# Substitutions in an antibody Fv against a DUF4242 domain-containing protein

The target is a DUF4242 domain-containing protein from Actinomycetes: MPRMVITHDVVEIERWLKGKDERAAALGAVGSDVTDFVAADGSTRIAVSATIHDRAALQALIDAPPPEVLAQMESHGVVPPLTVYVEQ

The starting Fv, numbered sequentially along each chain: VH: EVQLVQSGAEVKKPGASVKVSCKASGYTNTHGIIHWVRQAPGQGLEWIGGISATWGIGFYRRKFQGRVTMTADTSTSTVYMELSSLRSEDTAVYYCARFNIPPEYPDDYWGQGTLVTVSS VL: DVQVTQSPSSLSASVGDRVTITCRSSQSVEDSKGNHLLSWYLHKPGKAPQLLIYEYDNLFSGVPDRFSGSGSGTDFTLTISSLQPEDFATYYCQQYDLLLSTFGQGTKVEIK

This is the structural model for those sequences.
Amino acid sequence: MPRMVITHDVVEIERWLKGKDERAAALGAVGSDVTDFVAADGSTRIAVSATIHDRAALQALIDAPPPEVLAQMESHGVVPPLTVYVEQ
Amino acid sequence: EVQLVQSGAEVKKPGASVKVSCKASGYTNTHGIIHWVRQAPGQGLEWIGGISATWGIGFYRRKFQGRVTMTADTSTSTVYMELSSLRSEDTAVYYCARFNIPPEYPDDYWGQGTLVTVSS
Amino acid sequence: DVQVTQSPSSLSASVGDRVTITCRSSQSVEDSKGNHLLSWYLHKPGKAPQLLIYEYDNLFSGVPDRFSGSGSGTDFTLTISSLQPEDFATYYCQQYDLLLSTFGQGTKVEIK
């Protein structure tokens, strides 16, 4: 089961960290073991890792994010662009 | 009714750049990925890359890395593909497209194509 | 990168013939139900490609039922049960793998 890592900036680290349970729930249909990371250098750059169980469901989520996911991005202070890494 | 309308044909010299636009209209969710595909004369379809404006992700076939940039202007529902350092083998019809992506609702929307001719 | 190879590159056929085209992918990409993210397209000169089959065996809306898809593992087949005059075109398989897409080189179906 491949792992995936996504990195991006956030407006504020504490605000983003408070959203952990919402992100884990939003990804529950496509993956598991959702883990948050903050940059060790004190910047507002973050990472999220997950184990992917359903690649098609993940692709659909990326391609057509539902309104509640868009609202979570705003609420959690997500700042695009995102960078996506996939385990080889 | 969803439509993807592309900018007109271009003639370029080797070493130049071209920027092709693709404007989406209709009542479909515009947060998905717009892909770019080309077909050179006598050749098959070749996927170049795609862009998601929602996620801010541009992703490209390795062979085009460093020469292609895709951008989006969400205020006009327009995406752009810019290809630099043009060569004669870049002569092709360039399509933007929104592909059918499972699980539930397939999409099959293609622009009309833009002919880019690279010649001295 | 995923490689996708079609066979044959071209064929000649008559109206009413049964036509099969094969596609082999270097990787298998499955959803949770075992469906593969492989599609079949029809392409005629001067027109945009048209989707025929999605998730390897599902017929797209409005596509005639003489078209069918099948396959397993990395091997997939498009079948046209009785070729019609409008079916003379080039056919492509397409493998989608998270953000990346690859088309086969195409199979041109010509009138005999």
């Amino acid at each position: 089961m491949p792992r995936m890592v996504i990195t991006h900036d956030v407006v504020e680290i504490e605000r983003w960290l408070k959203g952990k349970d919402e992100r884990a729930a939003a990804l529950g249909a496509v993956g598991s073991d959702v883990t948050d990371f903050v940059a060790a250098d004190g910047s507002t750059r973050i990472a999220v890792s997950a184990t992917i169980h359903d690649r098609a469901a993940l692709q659909a989520l990326i391609d057509a994010p539902p309104p509640e996911v868009l609202a979570q991005m705003e609420s959690h202070g997500v700042v695009p662009p995102l960078t996506v890494y996939v385990e080889q | 009714e969803v439509q993807l309308v592309q900018s007109g044909a271009e003639v370029k010299k080797p070493g130049a750049s071209v920027k092709v636009s693709c404007k989406a209209s209709g009542y479909t969710n515009t947060h998905g990925i717009i892909h770019w595909v080309r077909q050179a004369p006598g050749q098959g379809l070749e996927w170049i890359g795609g862009i998601s404006a929602t996620w801010g992700i541009g992703f490209y076939r390795r062979k085009f890395q460093g020469r292609v940039t895709m951008t989006a202007d969400t205020s006009t529902s327009t995406v752009y593909m810019e290809l630099s350092s043009l060569r004669s083998e870049d002569t092709a019809v360039y399509y933007c497209a929104r592909f059918n992506i499972p699980p539930e609702y397939p999409d099959d929307y293609w622009g009309q194509g833009t002919l880019v001719t690279v010649s001295s | 990168d995923v490689q996708v190879t079609q066979s044959p590159s071209s064929l000649s056929a008559s109206v009413g013939d049964r036509v099969t085209i094969t596609c082999r992918s270097s990787q298998s990409v499955e959803d949770s139900k075992g469906n593969h993210l492989l599609s079949w397209y029809l392409h005629k000169p001067g027109k945009a490609p048209q989707l025929l089959i999605y998730e390897y065996d599902n017929l797209f809306s409005g596509v005639p039922d003489r078209f069918s898809g099948s396959g397993s593992g990395t091997d997939f087949t498009l079948t046209i049960s009785s070729l019609q005059p409008e079916d003379f075109a080039t056919y492509y398989c397409q493998q989608y793998d998270l953000l990346l897409s690859t088309f086969g080189q195409g199979t041109k179906v010509e009138i005999k």

All structures, and all judgments of whether binding rises, falls or holds, are computed rather than measured.

## Mutant 1: heavy-chain I33F and I101N

Heavy-chain Ile33, in CDR-H1, rests against target Asp63 and hydrogen-bonds to it through the backbone. Ile101, in CDR-H3, lies across target Gln59, Ala60 and Asp63. The predicted effect of the pair on binding is about neutral, and the starting design remains the baseline. Phe33 contacts target Ile62 instead, while Asn101 only grazes Asp63. A new contact between heavy-chain Phe59 and target Val84 may help offset the losses.

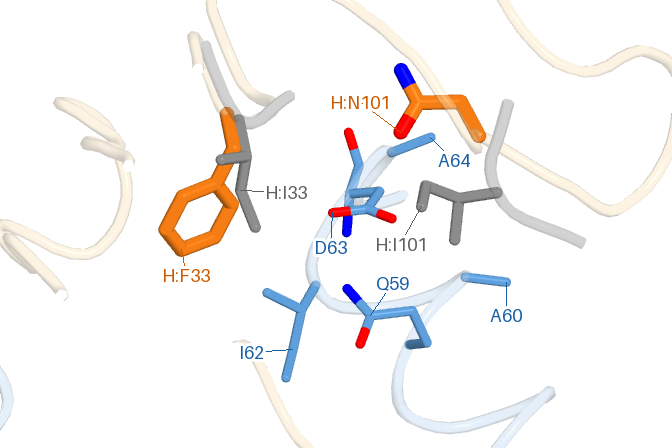
Heavy-chain I33F and I101N near target Gln59, Ile62 and Asp63, with old side chains gray, new ones orange and target residues blue. Each close-up shows one of several predicted models, with close polar atoms joined by dashes; a bond that most other predictions lack is treated as absent in the text.

## Mutant 2: heavy-chain I57M and I101Y

Heavy-chain Ile57, in CDR-H2, touches target Leu82, and Ile101 covers target Gln59, Ala60 and Asp63. In this binder, the substitutions are predicted to boost binding, and the mutant becomes the baseline. Met57 brushes target Leu82 and Val84, and Tyr101 keeps only Ala60. Other interactions disappear, including the heavy-chain Ile33 hydrogen bond, so the contacts do not explain the gain.

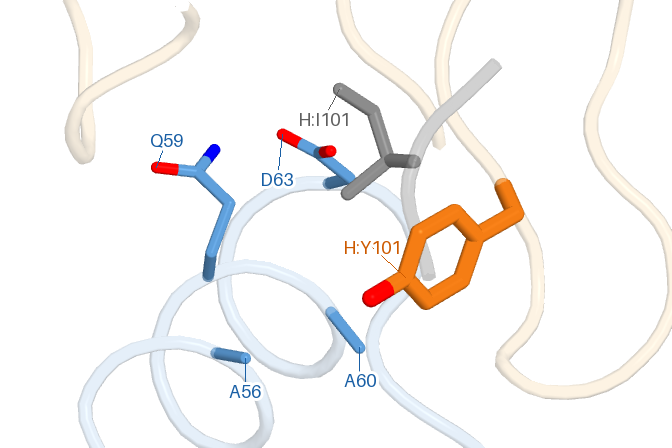
Heavy-chain I101Y beside target Ala56, Gln59, Ala60 and Asp63.

## Mutant 3: heavy-chain N29R

Heavy-chain Asn29, in CDR-H1, has no consistent partner on the target. Compared with the baseline, the binder carrying N29R shows essentially no change in predicted affinity, and Asn29 stays. Heavy-chain Pro103 picks up target Ala60 and light-chain Leu99 picks up target Ile62, but the arginine itself remains unengaged, probably why its length and charge matter little.

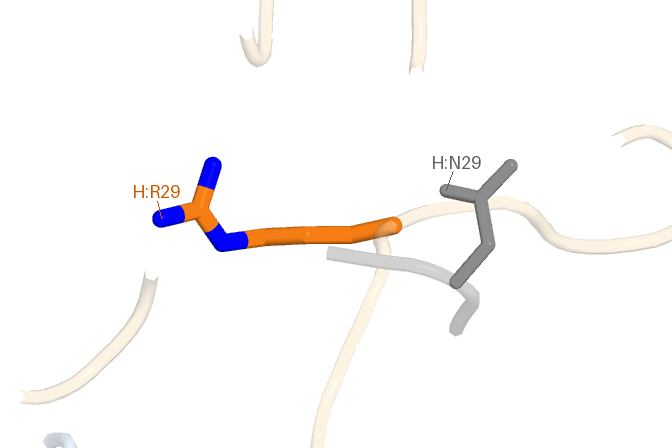
Heavy-chain N29R, with the old binder laid onto the new pose and no target residue close enough to draw.

## Mutant 4: heavy-chain H31I and H35T

In heavy-chain CDR-H1, His31 leans on target Leu70, while His35 makes no lasting target contact. The computed effect is favorable, and both substitutions enter the baseline.

Neither new residue engages the target, but the pose shifts. Heavy-chain Ile33 regains its hydrogen bond to target Asp63, Ser52 of the same chain bonds to the backbone of target Ile62, and heavy-chain Trp55 transfers its bond from that backbone to Leu61's. The benefit is plausibly indirect, with the loops seating better against the target helix.

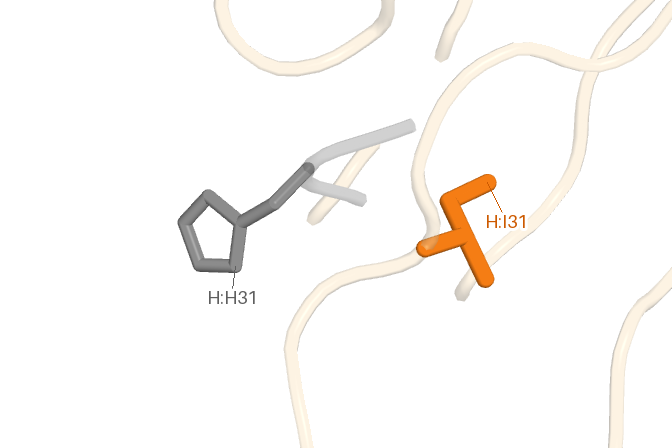
Heavy-chain H31I, with the old binder superposed on the new pose and no target residue within drawing range.

## Mutant 5: heavy-chain R98W and light-chain L98S

Heavy-chain Arg98, in CDR-H3, forms a salt bridge with target Asp63. Light-chain Leu98, in CDR-L3, sits against target Leu58 and makes a backbone hydrogen bond to Gln59. Together the substitutions sharply reduce predicted binding, and neither is kept. The Fv docks differently, with Trp98 unengaged and Ser98 skimming target Pro67 and Glu68. Removing both a charge pair and a hydrophobic contact probably undermines the original pose, though their shares cannot be separated.

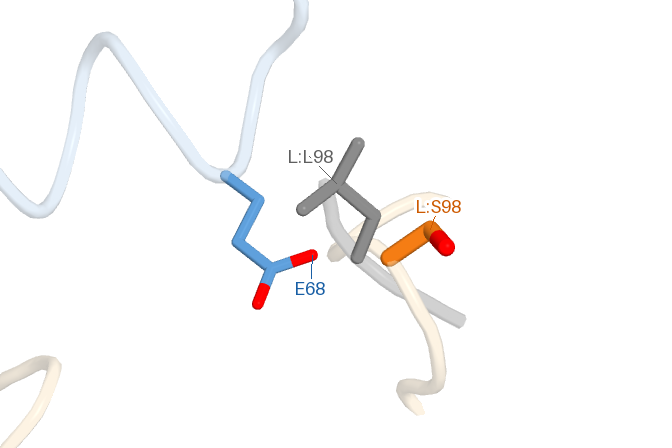
Light-chain L98S near target Glu68, with the old binder laid onto the new pose.

## Mutant 6: light-chain D31N

Light-chain Asp31, in CDR-L1, only just reaches target Ala56. Against the baseline, the binder carrying D31N shows a large loss of predicted affinity and is set aside. The pose changes, and Asn31 finds no regular partner. So faint a contact cannot explain the result. Because asparagine preserves the size but removes the charge, the carboxylate may matter for loop conformation or longer-range electrostatics.

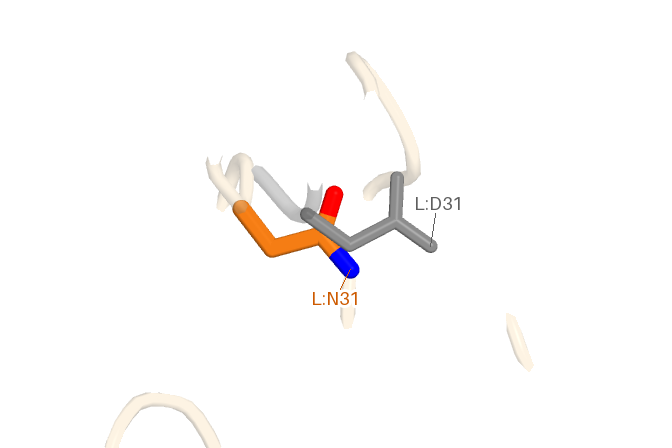
Light-chain D31N, with the old binder overlaid on the new pose and no target residue near enough to show.

## Mutant 7: light-chain L98N

Here light-chain Leu98, with its contact to target Leu58 and backbone bond to Gln59, changes alone. The modelled effect on binding is detrimental, so leucine stays. Asn98 lies against target Glu68 in a different pose. Asparagine has roughly leucine's reach, but its polar amide is probably a poor partner for the hydrophobic Leu58.

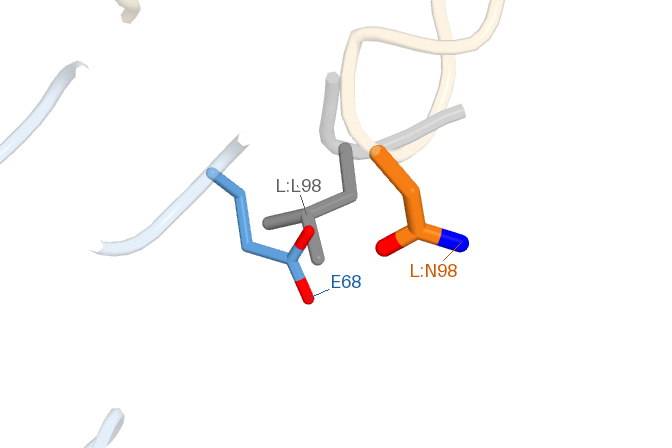
Light-chain L98N near target Glu68, with the old binder superposed on the new pose.

## Mutant 8: heavy-chain T35H and T54G

Heavy-chain Thr35, which returns to histidine, has no regular target contact, while Thr54, in CDR-H2, rests on target Pro65. In this binder, the pair leaves predicted binding about the same and is not carried forward. His35 remains unengaged, and Gly54 grazes target Pro65 and Leu70. Heavy-chain Trp55 trades target Ile6, Val84 and a backbone bond with Leu82 for Pro65 and Val69, an exchange that may roughly balance.

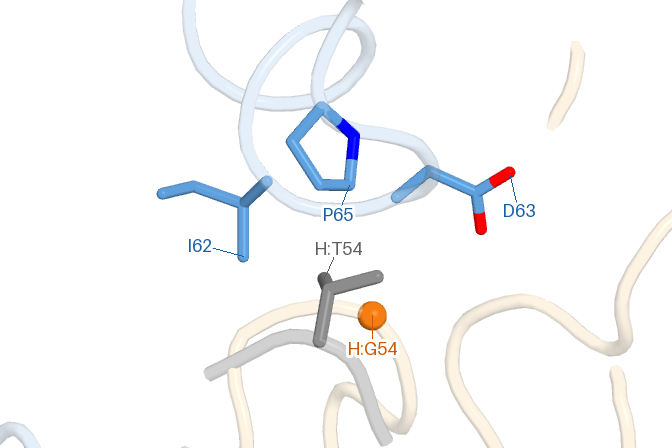
Heavy-chain T54G beside target Ile62, Asp63 and Pro65.

## Mutant 9: light-chain L99W

Light-chain Leu99, in CDR-L3, makes a hydrophobic contact with target Ile62. Relative to the baseline, the L99W mutant shows a steep fall in predicted affinity and is dropped. No reliable docking emerges, so new contacts cannot be assigned. The rigid indole is probably too large for a space that accommodates leucine.

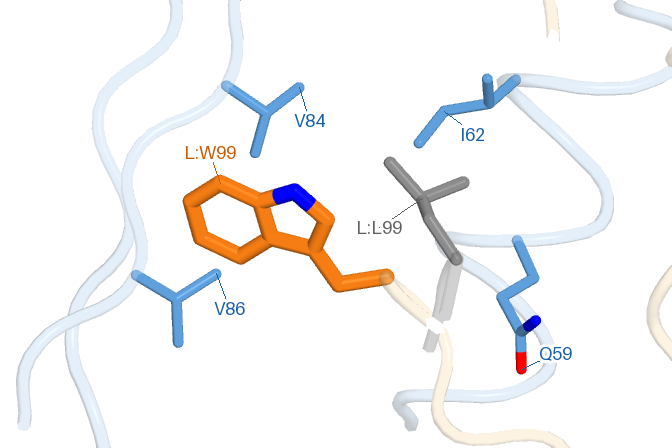
Light-chain L99W laid onto the earlier pose, near target Gln59, Ile62, Val84 and Val86.

## Mutant 10: heavy-chain S52R and light-chain L98E

Heavy-chain Ser52, in CDR-H2, hydrogen-bonds to the backbone of target Ile62, and light-chain Leu98 engages target Leu58 and Gln59. The predicted effect is strongly detrimental, and the baseline stands. The Fv cannot be placed with confidence. Arginine may crowd the close approach that serine allows, and glutamate would bring a charge against a hydrophobic surface. Either could be responsible.

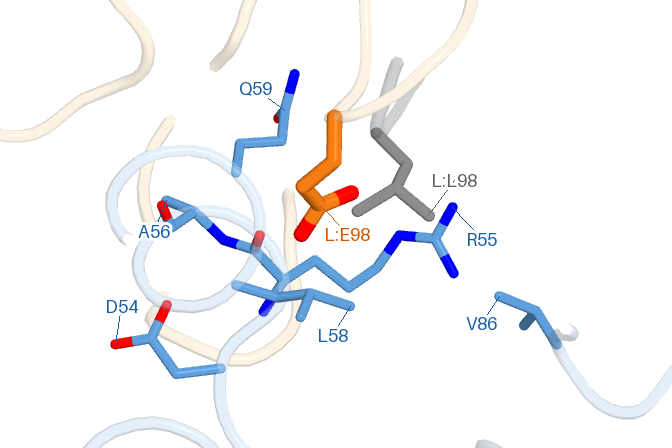
Light-chain L98E superposed on the earlier pose, near target Arg55, Leu58, Gln59 and Val86.

## Mutant 11: light-chain L59R and D97F

Light-chain Leu59, in CDR-L2, does not consistently meet the target, whereas Asp97, in CDR-L3, forms a salt bridge with target Arg55. These substitutions greatly reduce computed binding and are discarded. There is no dependable pose to inspect. Replacing the arginine's charge partner with a bulky, neutral ring is the more obvious suspect, but an indirect effect of L59R cannot be excluded.

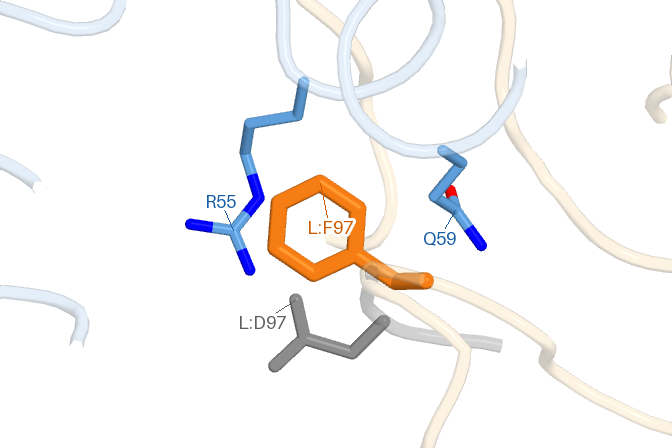
Light-chain D97F laid onto the earlier pose, beside target Arg55 and Gln59.

## Mutant 12: light-chain L37D

Light-chain Leu37, in CDR-L1, has had no stable target contact since losing Ala56 in mutant 4. Compared with the baseline, the binder carrying L37D shows a gain in predicted affinity, and it becomes the new baseline. Asp37 lightly touches target Gln59. A carboxylate may suit that polar neighbor better than an unused hydrophobic group does, although so light a contact is a partial explanation at most.

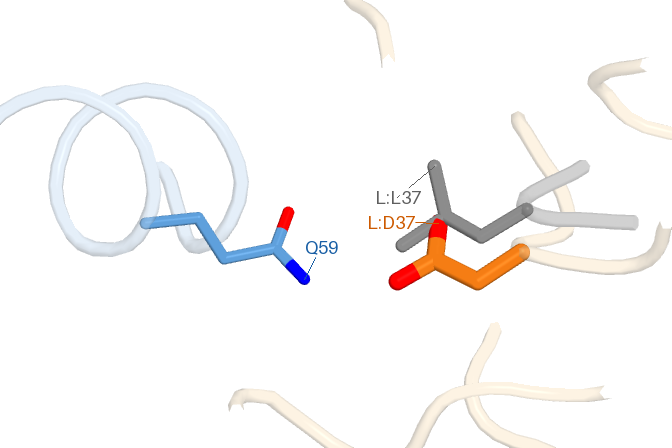
Light-chain L37D beside target Gln59.

## Mutant 13: heavy-chain T54G and light-chain D97S

Heavy-chain Thr54 sits on target Pro65, and light-chain Asp97 pairs with target Arg55. The computed effect of replacing both is severely detrimental, so neither change is retained. The pose shifts, Ser97 has no partner, and Gly54 skims target Pro65 and Leu70. Heavy-chain Trp55 again loses its backbone bond with target Leu82. Since T54G is tolerated in mutant 8, albeit in a different background, the missing salt bridge is the likelier cause.

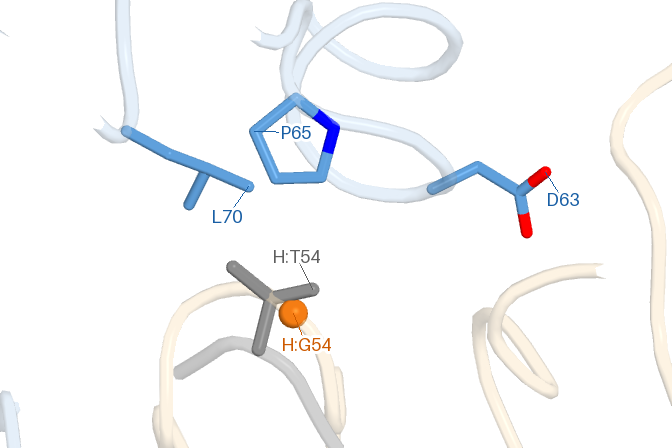
Heavy-chain T54G near target Asp63, Pro65 and Leu70.

## Mutant 14: light-chain K33R

Light-chain Lys33, in CDR-L1, forms a salt bridge with target Asp54, in the loop just before the helix. In this binder, K33R does not appreciably alter predicted binding, and lysine stays. Arg33 makes the same bridge, suggesting that either positively charged group serves here.

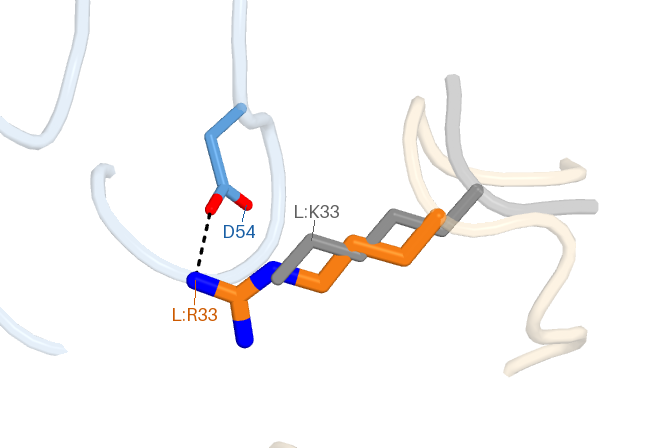
Light-chain K33R beside target Asp54.

## Mutant 15: heavy-chain S52I and light-chain V29D

Heavy-chain Ser52 bonds to the backbone of target Ile62, while light-chain Val29, in CDR-L1, has no persistent target contact. Against the baseline, this mutant shows a large loss of expected affinity and is not kept. Its docking is too uncertain to read. Isoleucine removes the hydroxyl and adds branched bulk next to the target backbone, while aspartate might disturb the fold of CDR-L1, so neither can be singled out.

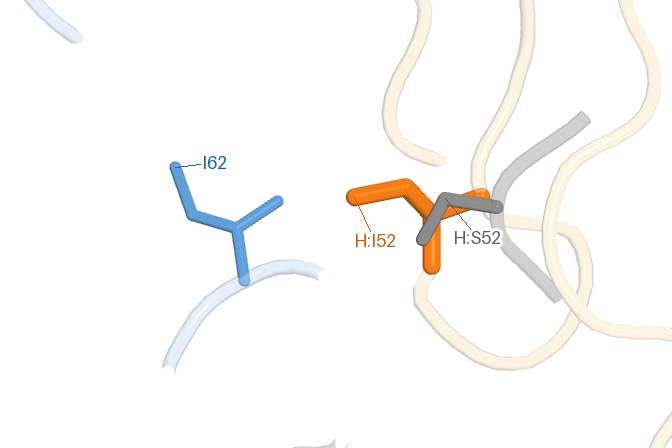
Heavy-chain S52I beside target Ile62.

## Mutant 16: light-chain L99W

Light-chain Leu99 still contacts target Ile62, and tryptophan now replaces it in a baseline that includes L37D. The predicted effect is again strongly unfavorable, and leucine is retained. Once more no trustworthy pose results. The same response in both backgrounds supports the idea of a size limit beside Ile62.

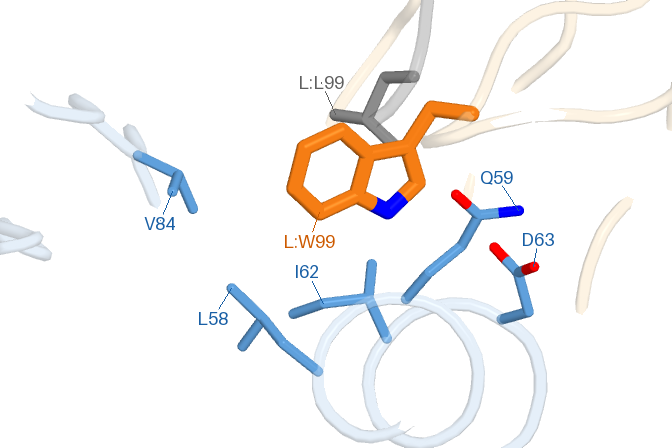
Light-chain L99W near target Leu58, Gln59, Ile62, Asp63 and Val84.

## Mutant 17: light-chain L98D

Light-chain Leu98 now lies against both target Leu58 and Gln59, keeping its backbone bond to the latter. L98D greatly weakens modelled binding, and the baseline is unchanged. The Fv adopts another pose, with Asp98 close to the like-charged target Glu68. Every polar or acidic replacement tried here, alone or paired, accompanies loss of the baseline pose, which argues that hydrophobic contact helps hold CDR-L3 in place.

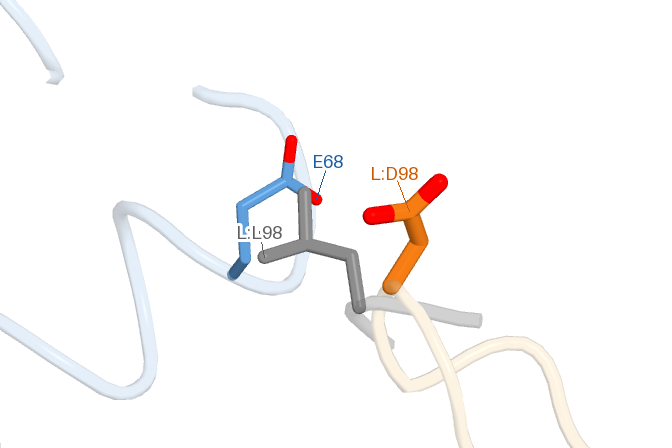
Light-chain L98D near target Glu68, with the old binder laid onto the new pose.

## Mutant 18: heavy-chain I33A and light-chain D97S

Heavy-chain Ile33 touches target Ile62 and Asp63, with a backbone bond to Asp63, and light-chain Asp97 bridges to target Arg55. Compared with the baseline, the double mutant shows a large drop in predicted affinity and is set aside. Ala33 retains only its packing against Asp63, Ser97 is unengaged, and light-chain Leu98 loses its bond to target Gln59. As in mutants 11 and 13, the lost salt bridge is a likely cause, though I33A may contribute.

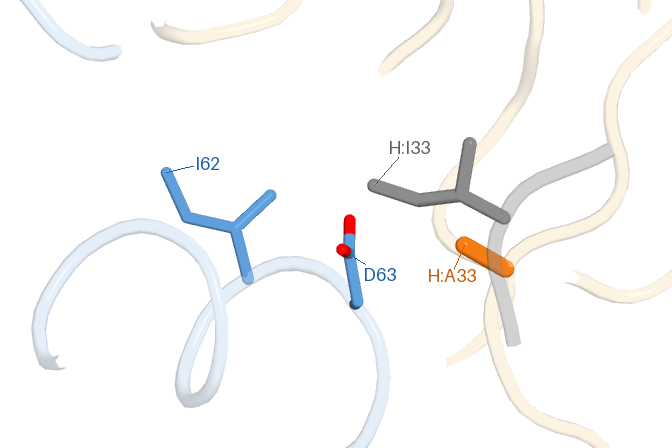
Heavy-chain I33A beside target Ile62 and Asp63.

## The best design and what the target favors

Mutant 12 is the best overall, carrying heavy-chain H31I, H35T, I57M and I101Y with light-chain L37D. It is predicted to bind far better than the start, and its interface is modelled with confidence.

Its sequence: VH: EVQLVQSGAEVKKPGASVKVSCKASGYTNTIGIITWVRQAPGQGLEWIGGISATWGMGFYRRKFQGRVTMTADTSTSTVYMELSSLRSEDTAVYYCARFNYPPEYPDDYWGQGTLVTVSS VL: DVQVTQSPSSLSASVGDRVTITCRSSQSVEDSKGNHDLSWYLHKPGKAPQLLIYEYDNLFSGVPDRFSGSGSGTDFTLTISSLQPEDFATYYCQQYDLLLSTFGQGTKVEIK

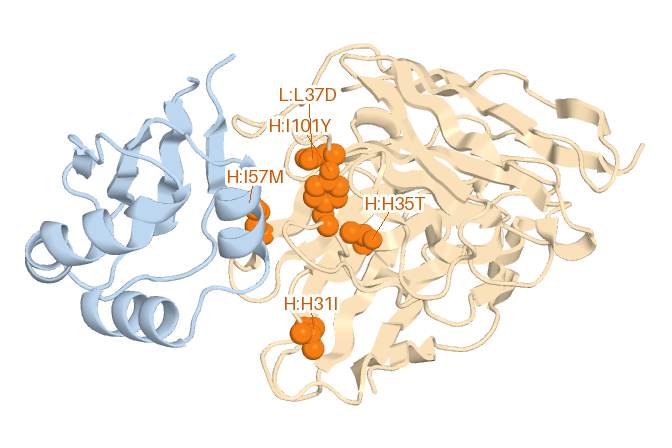
The final complex, with the target pale blue, the binder pale orange and side chains that differ from the start as orange spheres.

The predictions favor a binder that grips the target's helical stretch from Arg55 to Asp63, with complementary charges at both ends. At one end, an acid at light-chain 97 meets target Arg55, and lysine or arginine at light-chain 33 meets target Asp54. At the other, heavy-chain Arg98 pairs with target Asp63, which heavy-chain Ile33 and Phe99 also touch.

Between those charges, the models prefer medium-sized hydrophobic side chains: light-chain Leu98 against target Leu58, and light-chain Leu99 against target Ile62. Heavy-chain Tyr101 covers target Gln59, near which aspartate is favored over leucine at light-chain 37. A small hydrogen-bonding residue appears to suit heavy-chain 52. Nearby, heavy-chain Trp55 and Met57 spread large nonpolar surfaces from target Ile62 to the strand at Val84, with Trp55 also bonding to the backbones of target Leu61 and Leu82.

The predictions disfavor polar or acidic residues at light-chain 98, tryptophan at light-chain 99, and asparagine in place of light-chain Asp31, despite that residue's minimal contact. On the evidence of paired substitutions only, they also argue against enlarging heavy-chain Ser52 or giving up the salt bridges to target Arg55 and Asp63.